# Reading a binder interface, one change at a time

A tyrosine sits in a loop of the target, and its broad aromatic ring can offer a binder both nonpolar contact and hydrogen bonding. Beside it in the sequence runs a helix that mixes greasy residues with a lysine. This site belongs to a protein described as a Peptidase M15A C-terminal domain-containing protein. The binder is a minibinder, a small protein of 86 residues.

Target sequence: MEFISDHITLAEATYSPKAIALGYKNTPGAEELKNMKLLATNVYEPLRAGLGNHPLKINSFFRSELLNQAIGGANGSQHVQGQAIDLDGLSCTNANIFHYIKENLVFDKLIWEFGTNKNPDWVHVSYNSNGNRKQILVGTKVKGKTIYKTYSNAK

Starting binder sequence: MEELLKLSLKDIKNPEELAEKAEEFLKKFGFKIVKAFESEKGPYEVKAINEKGEYIMILYNKERRTLYVFLYSSDGFPRLLGKIKL

The tyrosine is the target's Tyr15, and the neighboring helix includes target residues Pro17, Lys18, Ile20, Ala21 and Leu22. In the starting model, binder residues Leu59, Tyr68 and Phe70, all on strands, cover much of that helix. Phe77 and Pro78, in a binder loop, meet Tyr15. Elsewhere, the binder's Glu45 forms a salt bridge with the target's Lys18.

Both the structures and the binding outcomes described here were computed by a structure prediction model; none were measured in a laboratory. Each trial starts from the current lead, the best design up to that point.

## 1. Trial 1: Phe70Leu and Phe77Met

The starting design was the first current lead. In it, the binder's Phe70, on a strand, packed against target residues Tyr15, Pro17 and Ile20. Phe77, in a loop, packed against the target's Glu12 and Tyr15. This trial replaced both aromatic rings with flexible, nonaromatic side chains.

Predicted affinity decreased by a large margin, and the starting design stayed in the lead. The model did not settle on a trustworthy docked arrangement, so the new contacts cannot be read. Loss of aromatic surface near Tyr15 is a plausible reason, but the pair does not show which change mattered more.

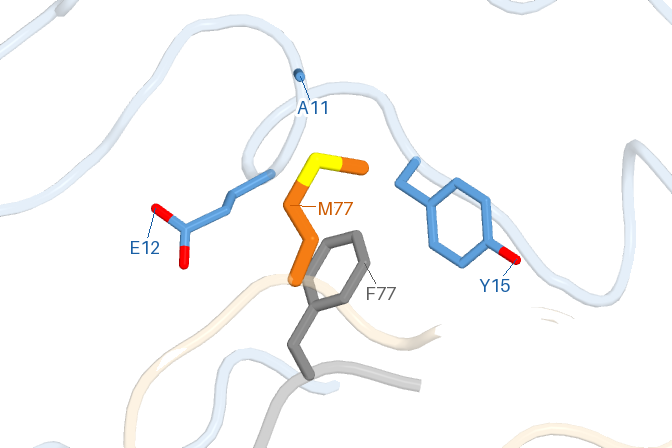
Close-up of the binder change Phe77Met, with the old side chain in gray, the new one in orange, and target residues Ala11, Glu12 and Tyr15 in blue. Dashes in these pictures mark polar contacts in a single prediction; the text counts only contacts that most of the models share.

## 2. Trial 2: Ser39Ala, Leu59Lys, Arg64Phe and Tyr68Met

Leu59 and Tyr68 sit on neighboring stretches of the binder's strands. Leu59 packed on the target's Pro17, Lys18 and Ala21, while Tyr68 packed on Ile20 and Ala21. Arg64, in a loop, made only light contact with target residues 20 to 23, and Ser39 had no steady partner.

This variant ranked far lower than the current lead, which was kept. Again, no reliable bound arrangement emerged. Leu59Lys would bring a positive charge toward the target's positively charged Lys18, which probably did not help, though four simultaneous changes leave the cause unresolved.

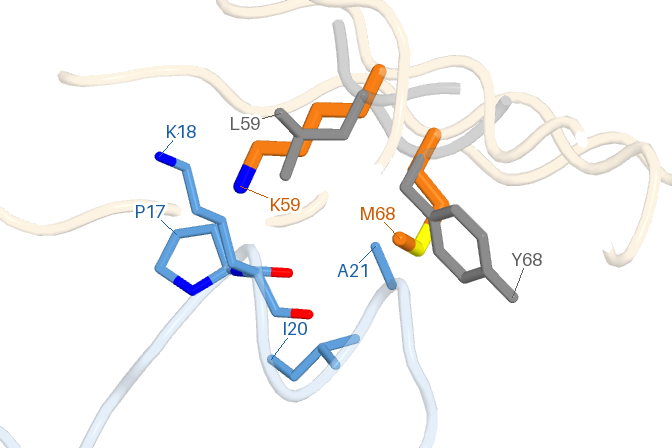
Close-up of Leu59Lys and Tyr68Met laid onto the earlier design's pose, with target residues Pro17, Lys18, Ile20 and Ala21.

## 3. Trial 3: Glu40Pro, Lys41Ala, Tyr55Thr and Arg64Lys

Glu40 and Lys41 lie in a binder loop near a different part of the target. Glu40 grazed the target's Ile71, and Lys41 packed on Ala70. Tyr55, on a strand, had no steady target contact; Arg64 still touched the helix end lightly.

The combined variant was expected to be a stronger binder and became the current lead. Pro40 now packed on the target's Ile71 and Gly72, while Ala41 kept its contact with Ala70. Lys64 lightly touched Leu22 and Gly23, and Thr55 had no steady contact. Replacing a charged side chain with nonpolar proline beside Ile71 may have helped, but the gain belongs to the set of four.

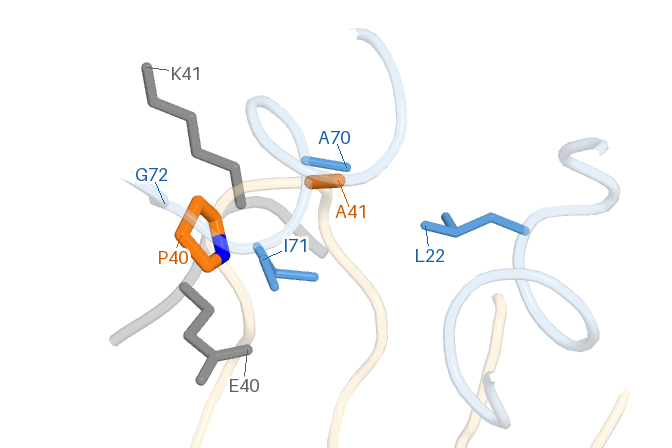
Close-up of Glu40Pro and Lys41Ala, with the old binder laid onto the new pose and target residues Leu22, Ala70, Ile71 and Gly72 drawn.

## 4. Trial 4: Phe77Leu

This single change returned to the loop residue Phe77, which packed on the target's Glu12 and Tyr15. Leucine is also nonpolar, but it is smaller and has no aromatic ring.

Predicted affinity was lower, so the lead from Trial 3 remained. Leu77 kept only slight contact with Glu12 and no longer packed on Tyr15. The smaller side chain probably left part of this surface uncovered. Because nothing else changed, the predicted loss can be assigned to this substitution.

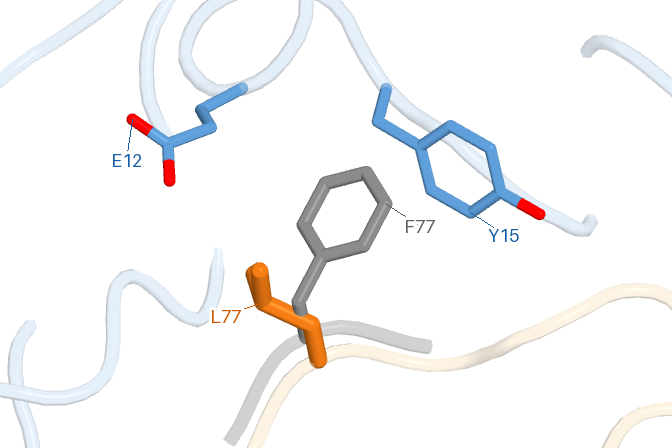
Close-up of Phe77Leu beside target residues Glu12 and Tyr15.

## 5. Trial 5: Leu59Ala and Phe70Thr

Both positions face the target's helix in the current lead. Leu59 packed on Pro17, Lys18 and Ala21; Phe70 packed on Tyr15, Pro17 and Ile20. Alanine and threonine are much smaller replacements, and threonine is also polar.

The variant ranked lower, and the current lead did not change. The binder adopted a different pose: Ala59 now lightly touched the target's Asn53, and Thr70 formed a hydrogen bond with Arg48. The likely reason is that two smaller side chains gave up too much nonpolar surface to hold the original arrangement, although their separate effects are unknown.

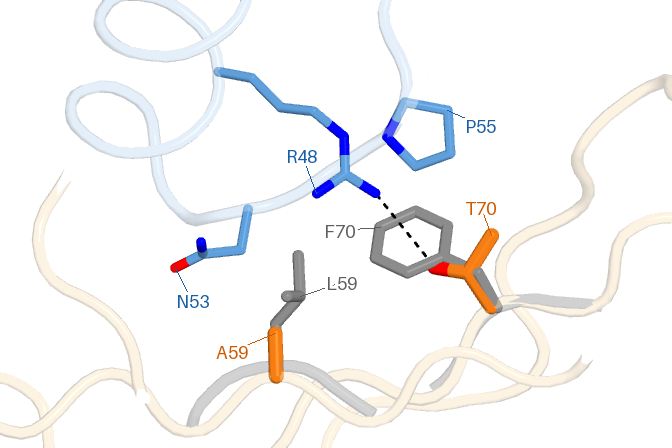
Close-up of Phe70Thr and Leu59Ala, with the old binder laid onto the new pose and target residues Arg48, Asn53 and Pro55 drawn.

## 6. Trial 6: Leu59Pro and Pro78Asn

Leu59 again supplied the contact with target residues Pro17, Lys18 and Ala21. Pro78, in the loop after Phe77, packed on Tyr15 and Pro17, and its backbone formed a hydrogen bond with Tyr15.

Predicted affinity fell sharply, leaving the current lead in place. The model offered no dependable pose from which to judge new contacts. One plausible difficulty is that asparagine puts a polar side chain where proline had offered a nonpolar surface, but the change at Leu59 could matter as much or more.

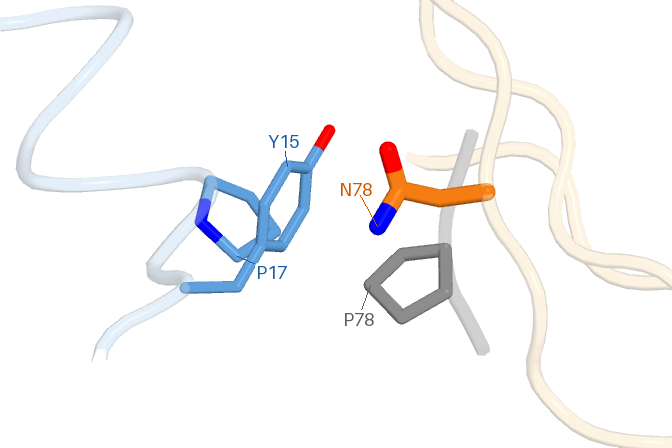
Close-up of Pro78Asn laid onto the earlier design's pose, with target residues Tyr15 and Pro17.

## 7. Trial 7: Pro78Arg and Arg79His

Here Pro78, with its packing on the target's Tyr15 and Pro17 and its backbone bond to Tyr15, gave way to a long, charged side chain. Next to it, Arg79 at the start of a strand had only light contact with Tyr15.

The result was a weaker expected binder, and the current lead was retained. Arg78's side chain formed hydrogen bonds to the backbones of the target's Glu12, Tyr15 and Asn59, while still packing on Tyr15. His79 touched Tyr15 lightly. However, the binder's Phe77 lost its packing on Tyr15, and the contact of residue 78 with Pro17 disappeared. The new polar bonds probably did not repay the lost nonpolar contact.

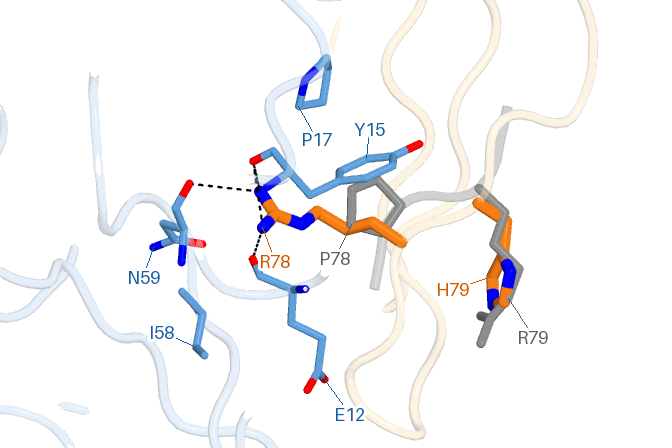
Close-up of Pro78Arg and Arg79His, with target residues Glu12, Tyr15, Pro17, Ile58 and Asn59.

## 8. Trial 8: Ala41Lys and Pro78Ser

Ala41, introduced in Trial 3, packed on the target's Ala70. Pro78 still joined the contacts with Tyr15 and Pro17. This trial restored lysine at 41 and placed a small, polar serine at 78.

Predicted affinity dropped by a large amount, so the current lead stood. Lys41 kept its packing and gained a backbone-to-backbone hydrogen bond with Ala70. Ser78 packed on and hydrogen-bonded to Tyr15, but contact with Pro17 was lost, as was Phe77's packing on Tyr15. Reduced nonpolar contact may explain part of the drop; the contacts do not clearly account for its size.

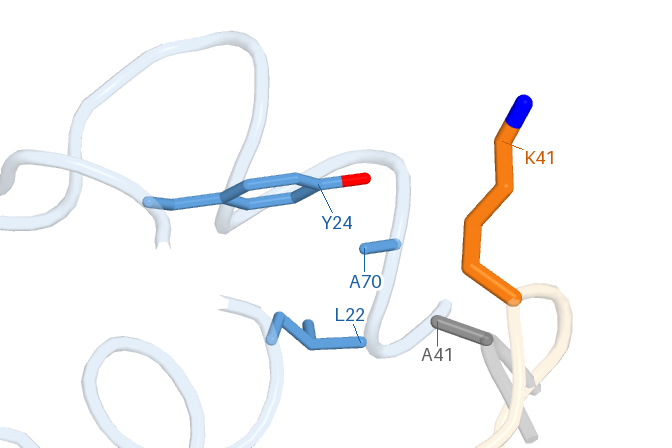
Close-up of Ala41Lys, with target residues Leu22, Tyr24 and Ala70.

## 9. Trial 9: Tyr68Val and Tyr72Trp

These two tyrosines sit on the same binder strand. Tyr68 packed on the target's Ile20 and Ala21, and Tyr72 packed on Lys57. Valine is smaller and nonaromatic, whereas tryptophan is a larger aromatic residue.

The variant ranked far below the current lead, which carried forward. Its docked arrangement was too uncertain to interpret. Valine may have covered too little of the surface near Ile20 and Ala21, but the trial cannot separate that effect from the tryptophan change.

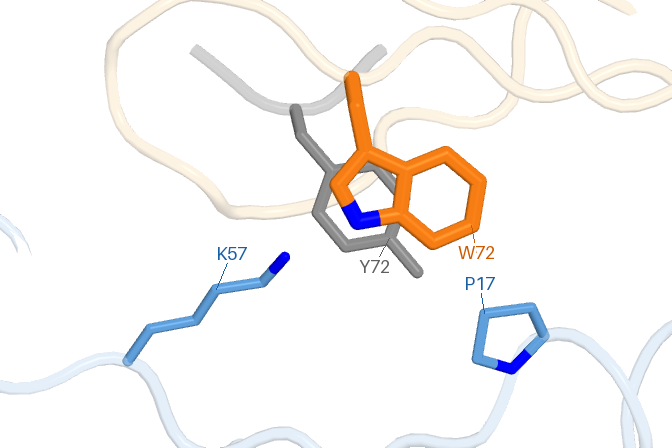
Close-up of Tyr72Trp, with target residues Pro17 and Lys57.

## 10. Trial 10: Leu59Met and Tyr68Arg

Leu59's place over the target's Pro17, Lys18 and Ala21 was given to methionine, another nonpolar residue. Tyr68, which packed on Ile20 and Ala21, was replaced by positively charged arginine.

A large decrease in predicted affinity followed, and the current lead was unchanged. No trustworthy pose was available. Arginine's charge is a poor match for the nonpolar side chains of Ile20 and Ala21, a likely problem here, though the methionine change was not tested separately.

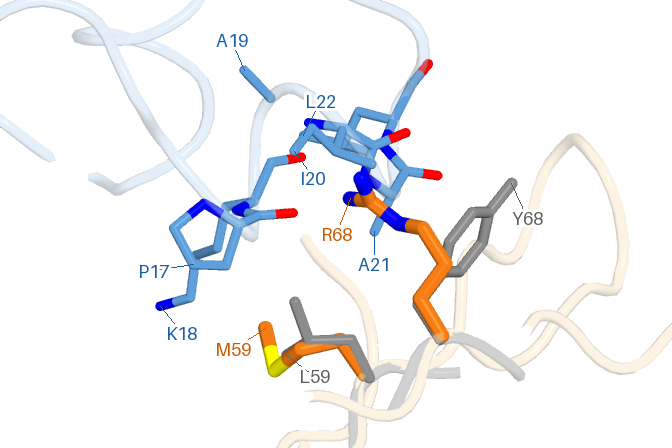
Close-up of Leu59Met and Tyr68Arg laid onto the earlier design's pose, with target residues Pro17, Lys18, Ala19, Ile20, Ala21 and Leu22.

## 11. Trial 11: Leu59Phe, Asn61Leu, Tyr72Arg and Gly76Arg

Leu59 packed on target residues Pro17, Lys18 and Ala21. Asn61's side chain formed a hydrogen bond to the backbone of Ala21, Tyr72 packed on Lys57, and loop residue Gly76 lightly touched Lys57 and Leu90.

This combination was expected to be a far weaker binder; the lead from Trial 3 survived. Phe59 kept all three of Leu59's contacts, while Leu61 packed on Ala21 but lost the hydrogen bond. Arg76 formed a salt bridge with Glu12 and a hydrogen bond to the backbone of His7. Meanwhile, Arg72 lay near the like-charged Lys57, and the binder's Tyr68 lost contact with Ile20. Charge repulsion at Lys57 may have contributed, but no single change can take the blame.

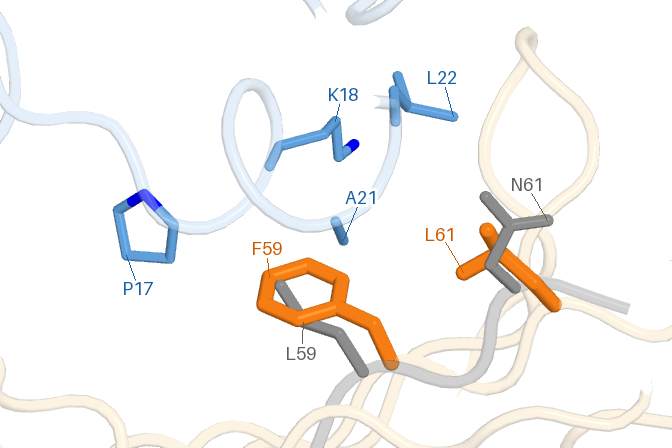
Close-up of Leu59Phe and Asn61Leu, with target residues Pro17, Lys18, Ala21 and Leu22.

## 12. Trial 12: Tyr68Phe and Asp75Pro

Phenylalanine preserves the aromatic ring of Tyr68 but removes its hydroxyl group. The original tyrosine packed on the target's Ile20 and Ala21. Asp75, in a binder loop, made slight contact with Leu90.

The variant ranked lower, so the current lead remained. Yet Phe68 still packed on Ile20 and Ala21, and Pro75 gained packing on Pro55 and Leu90. The listed contacts do not explain the decrease, and the two changes cannot be judged apart.

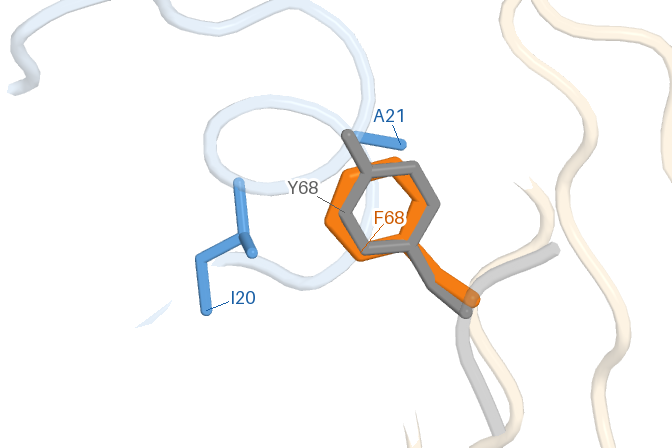
Close-up of Tyr68Phe, with target residues Ile20 and Ala21.

## 13. Trial 13: Phe37His, Tyr68His, Arg79Glu and Leu80Arg

Tyr68 packed on the target's Ile20 and Ala21. The other three binder residues were more peripheral: Phe37 lightly touched Lys18, while Arg79 and Leu80 lightly touched Tyr15.

Predicted affinity was much lower, and the current lead held its place. His68 kept the contacts with Ile20 and Ala21. His37 and Glu79 had no steady contacts, Arg80 only grazed Tyr15 and Ile20, and the binder's Met57 lost its packing on Pro17. Greater polarity across the set may have weakened the nonpolar interface, but the individual contributions are hidden.

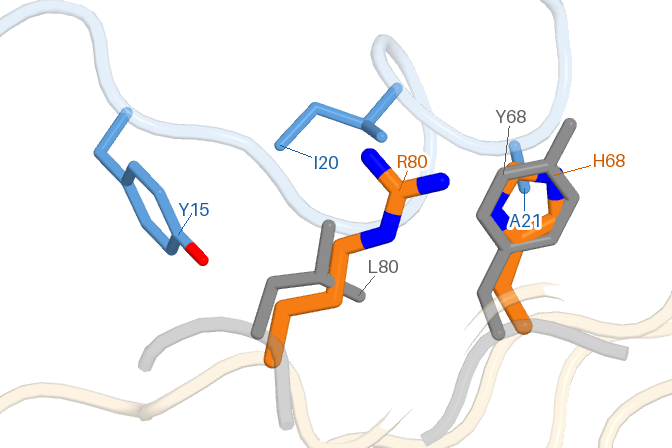
Close-up of Tyr68His and Leu80Arg, with target residues Tyr15, Ile20 and Ala21.

## 14. Trial 14: Tyr72Trp and Leu80Met

The tryptophan change from Trial 9 reappeared, this time with Tyr68 intact. Tyr72 packed on the target's Lys57, and Leu80 had only slight contact with Tyr15.

This variant ranked higher and became the current lead. Trp72 packed on Pro17 and Lys57, and its side chain formed a hydrogen bond to the backbone of Ile58. Met80 made a backbone hydrogen bond to Tyr15. Thr55 gained a hydrogen bond with Lys57, Gly76 gained a backbone-to-backbone bond with Ile58, and Phe77 shifted its packing from Tyr15 to Ile58. Pro78 lost its backbone bond to Tyr15. Tryptophan's larger aromatic surface probably helped, although Leu80Met shares the result.

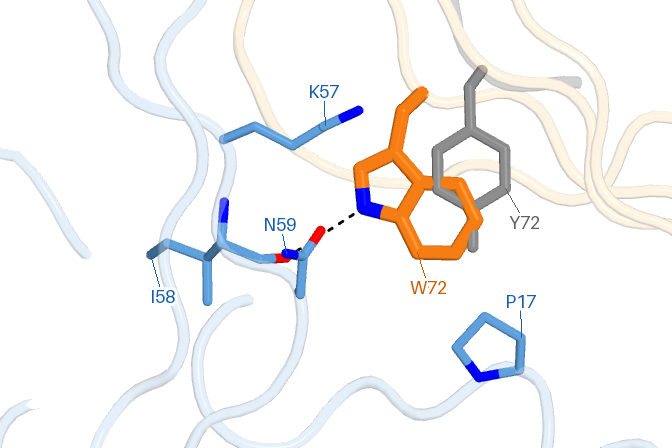
Close-up of Tyr72Trp, with target residues Pro17, Lys57, Ile58 and Asn59.

## 15. Trial 15: Pro43Leu

Pro43, on a binder strand, packed on the target's Leu22. This single change exchanged it for leucine, a larger and more flexible nonpolar residue.

Predicted affinity increased, making this variant the current lead. Leu43 packed on Lys18, Ala21 and Leu22, although Met80's backbone hydrogen bond to Tyr15 was lost. The broader nonpolar contact likely outweighed that loss. Since this was the only change, the predicted gain can be credited to it.

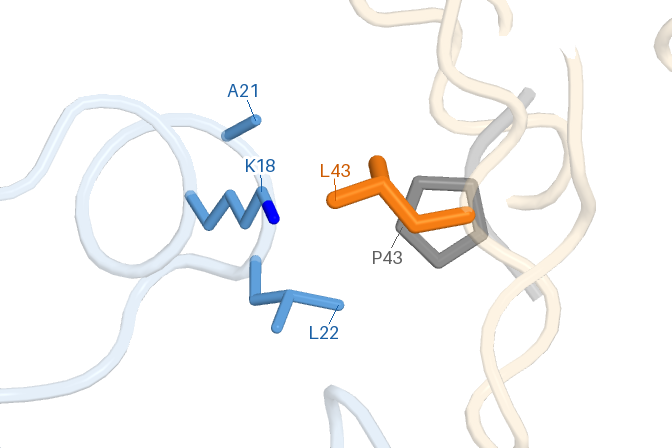
Close-up of Pro43Leu, with target residues Lys18, Ala21 and Leu22.

## 16. Trial 16: Leu59Gln and Arg79Asn

Leu59 still packed on the target's Pro17, Lys18 and Ala21. Glutamine is similar in length but ends in a polar amide. Arg79 continued to make only slight contact with Tyr15 before its change to asparagine.

The variant was expected to bind far more weakly, and the lead from Trial 15 was kept. The model gave no dependable account of the new interface. A polar group in place of leucine's nonpolar side chain may have been costly, with the effect of Arg79Asn still unknown.

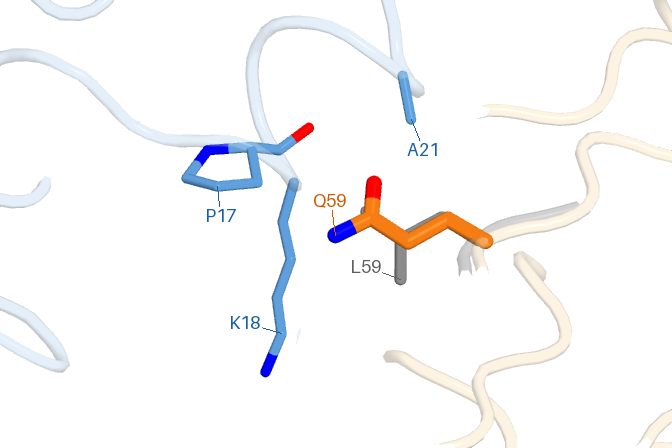
Close-up of Leu59Gln laid onto the earlier design's pose, with target residues Pro17, Lys18 and Ala21.

## 17. Trial 17: Lys35Arg and Tyr60Leu

Neither Lys35 nor Tyr60 had a steady target contact, although both sit on binder strands. The first change kept a positive charge; the second replaced an aromatic residue with a smaller nonpolar one.

Predicted affinity was higher, and this variant became the current lead. Arg35 made slight contact with the target's Trp122, while Leu60 still had no steady target contact. These sparse contacts do not explain the gain, which belongs to the pair.

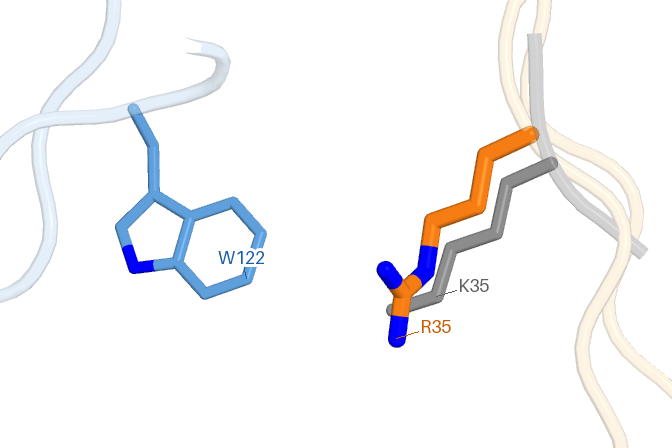
Close-up of Lys35Arg, with target residue Trp122.

## 18. Trial 18: Lys47Arg and Gly76Val

In the current lead, Lys47 on a binder strand formed a salt bridge with the target's Asp88. Gly76, in a loop, shared a backbone-to-backbone hydrogen bond with Ile58.

This variant ranked far lower, leaving the lead from Trial 17 in place. Arg47 lay near the like-charged Lys18 instead of pairing with Asp88. Val76 packed on Glu12, Pro55 and Ile58, but its backbone bond was gone. Met57 gained contact with Pro17 and Phe77 regained Tyr15, while Phe77 lost Ile8 and Ile58, and Trp72 lost its bond to Ile58's backbone. The less favorable charge placement is a plausible contributor, not an isolated cause.

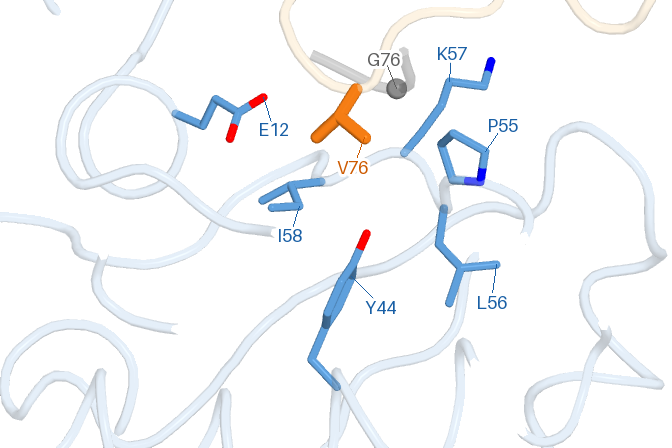
Close-up of Gly76Val, with target residues Glu12, Tyr44, Pro55, Leu56, Lys57 and Ile58.

## The best design

The best design overall was the variant from Trial 17, with predicted affinity far higher than that of the starting binder. It combines the changes accepted in Trials 3, 14, 15 and 17.

Final binder sequence: MEELLKLSLKDIKNPEELAEKAEEFLKKFGFKIVRAFESPAGLYEVKAINEKGETIMILLNKEKRTLYVFLWSSDGFPRMLGKIKL

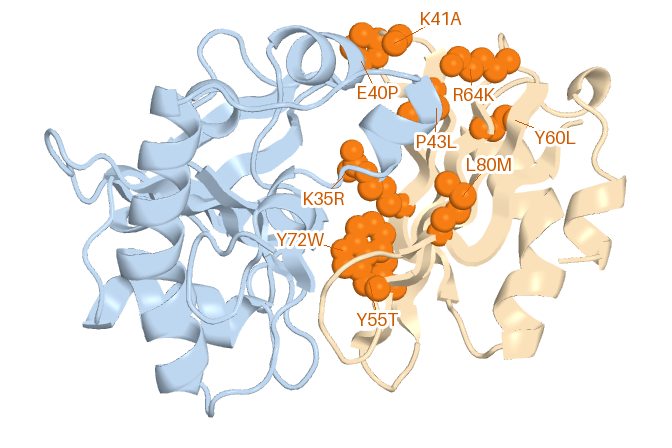
The whole final complex, with the target in pale blue, the binder in pale orange, and side chains that differ from the start shown as orange spheres.

## What this target wants from a binder

The predictions favor a nonpolar surface against the target's helix. Leucine at binder position 43 has the clearest support: alone, it improved the prediction while reaching Lys18, Ala21 and Leu22. Keep Leu59 and Tyr68 as well. Every tested replacement at either position lost, but always alongside other changes, so their individual importance remains uncertain. Even substitutions that preserved the local contacts did not succeed.

Near Tyr15 and Pro17, the predictions favor Phe70, Phe77 and Pro78. Phe77Leu alone lowered predicted affinity, giving direct support for the larger aromatic residue at 77. The evidence for 70 and 78 is less specific. Tryptophan at 72 is promising beside Pro17 and Lys57, but it failed with Tyr68Val and succeeded with Leu80Met; its context matters.

At the other edge, Pro40 and Ala41 suit a compact, nonpolar contact with Ala70, Ile71 and Gly72, though their gain came as part of a group. Charges need suitable partners: Glu45 with Lys18, and Lys47 with Asp88. Avoid adding positive charge near Lys18 or Lys57, and be cautious about replacing Gly76, whose backbone meets Ile58 in the final model. Above all, a new hydrogen bond or salt bridge is not enough to recommend a change if it disturbs the surrounding nonpolar contacts.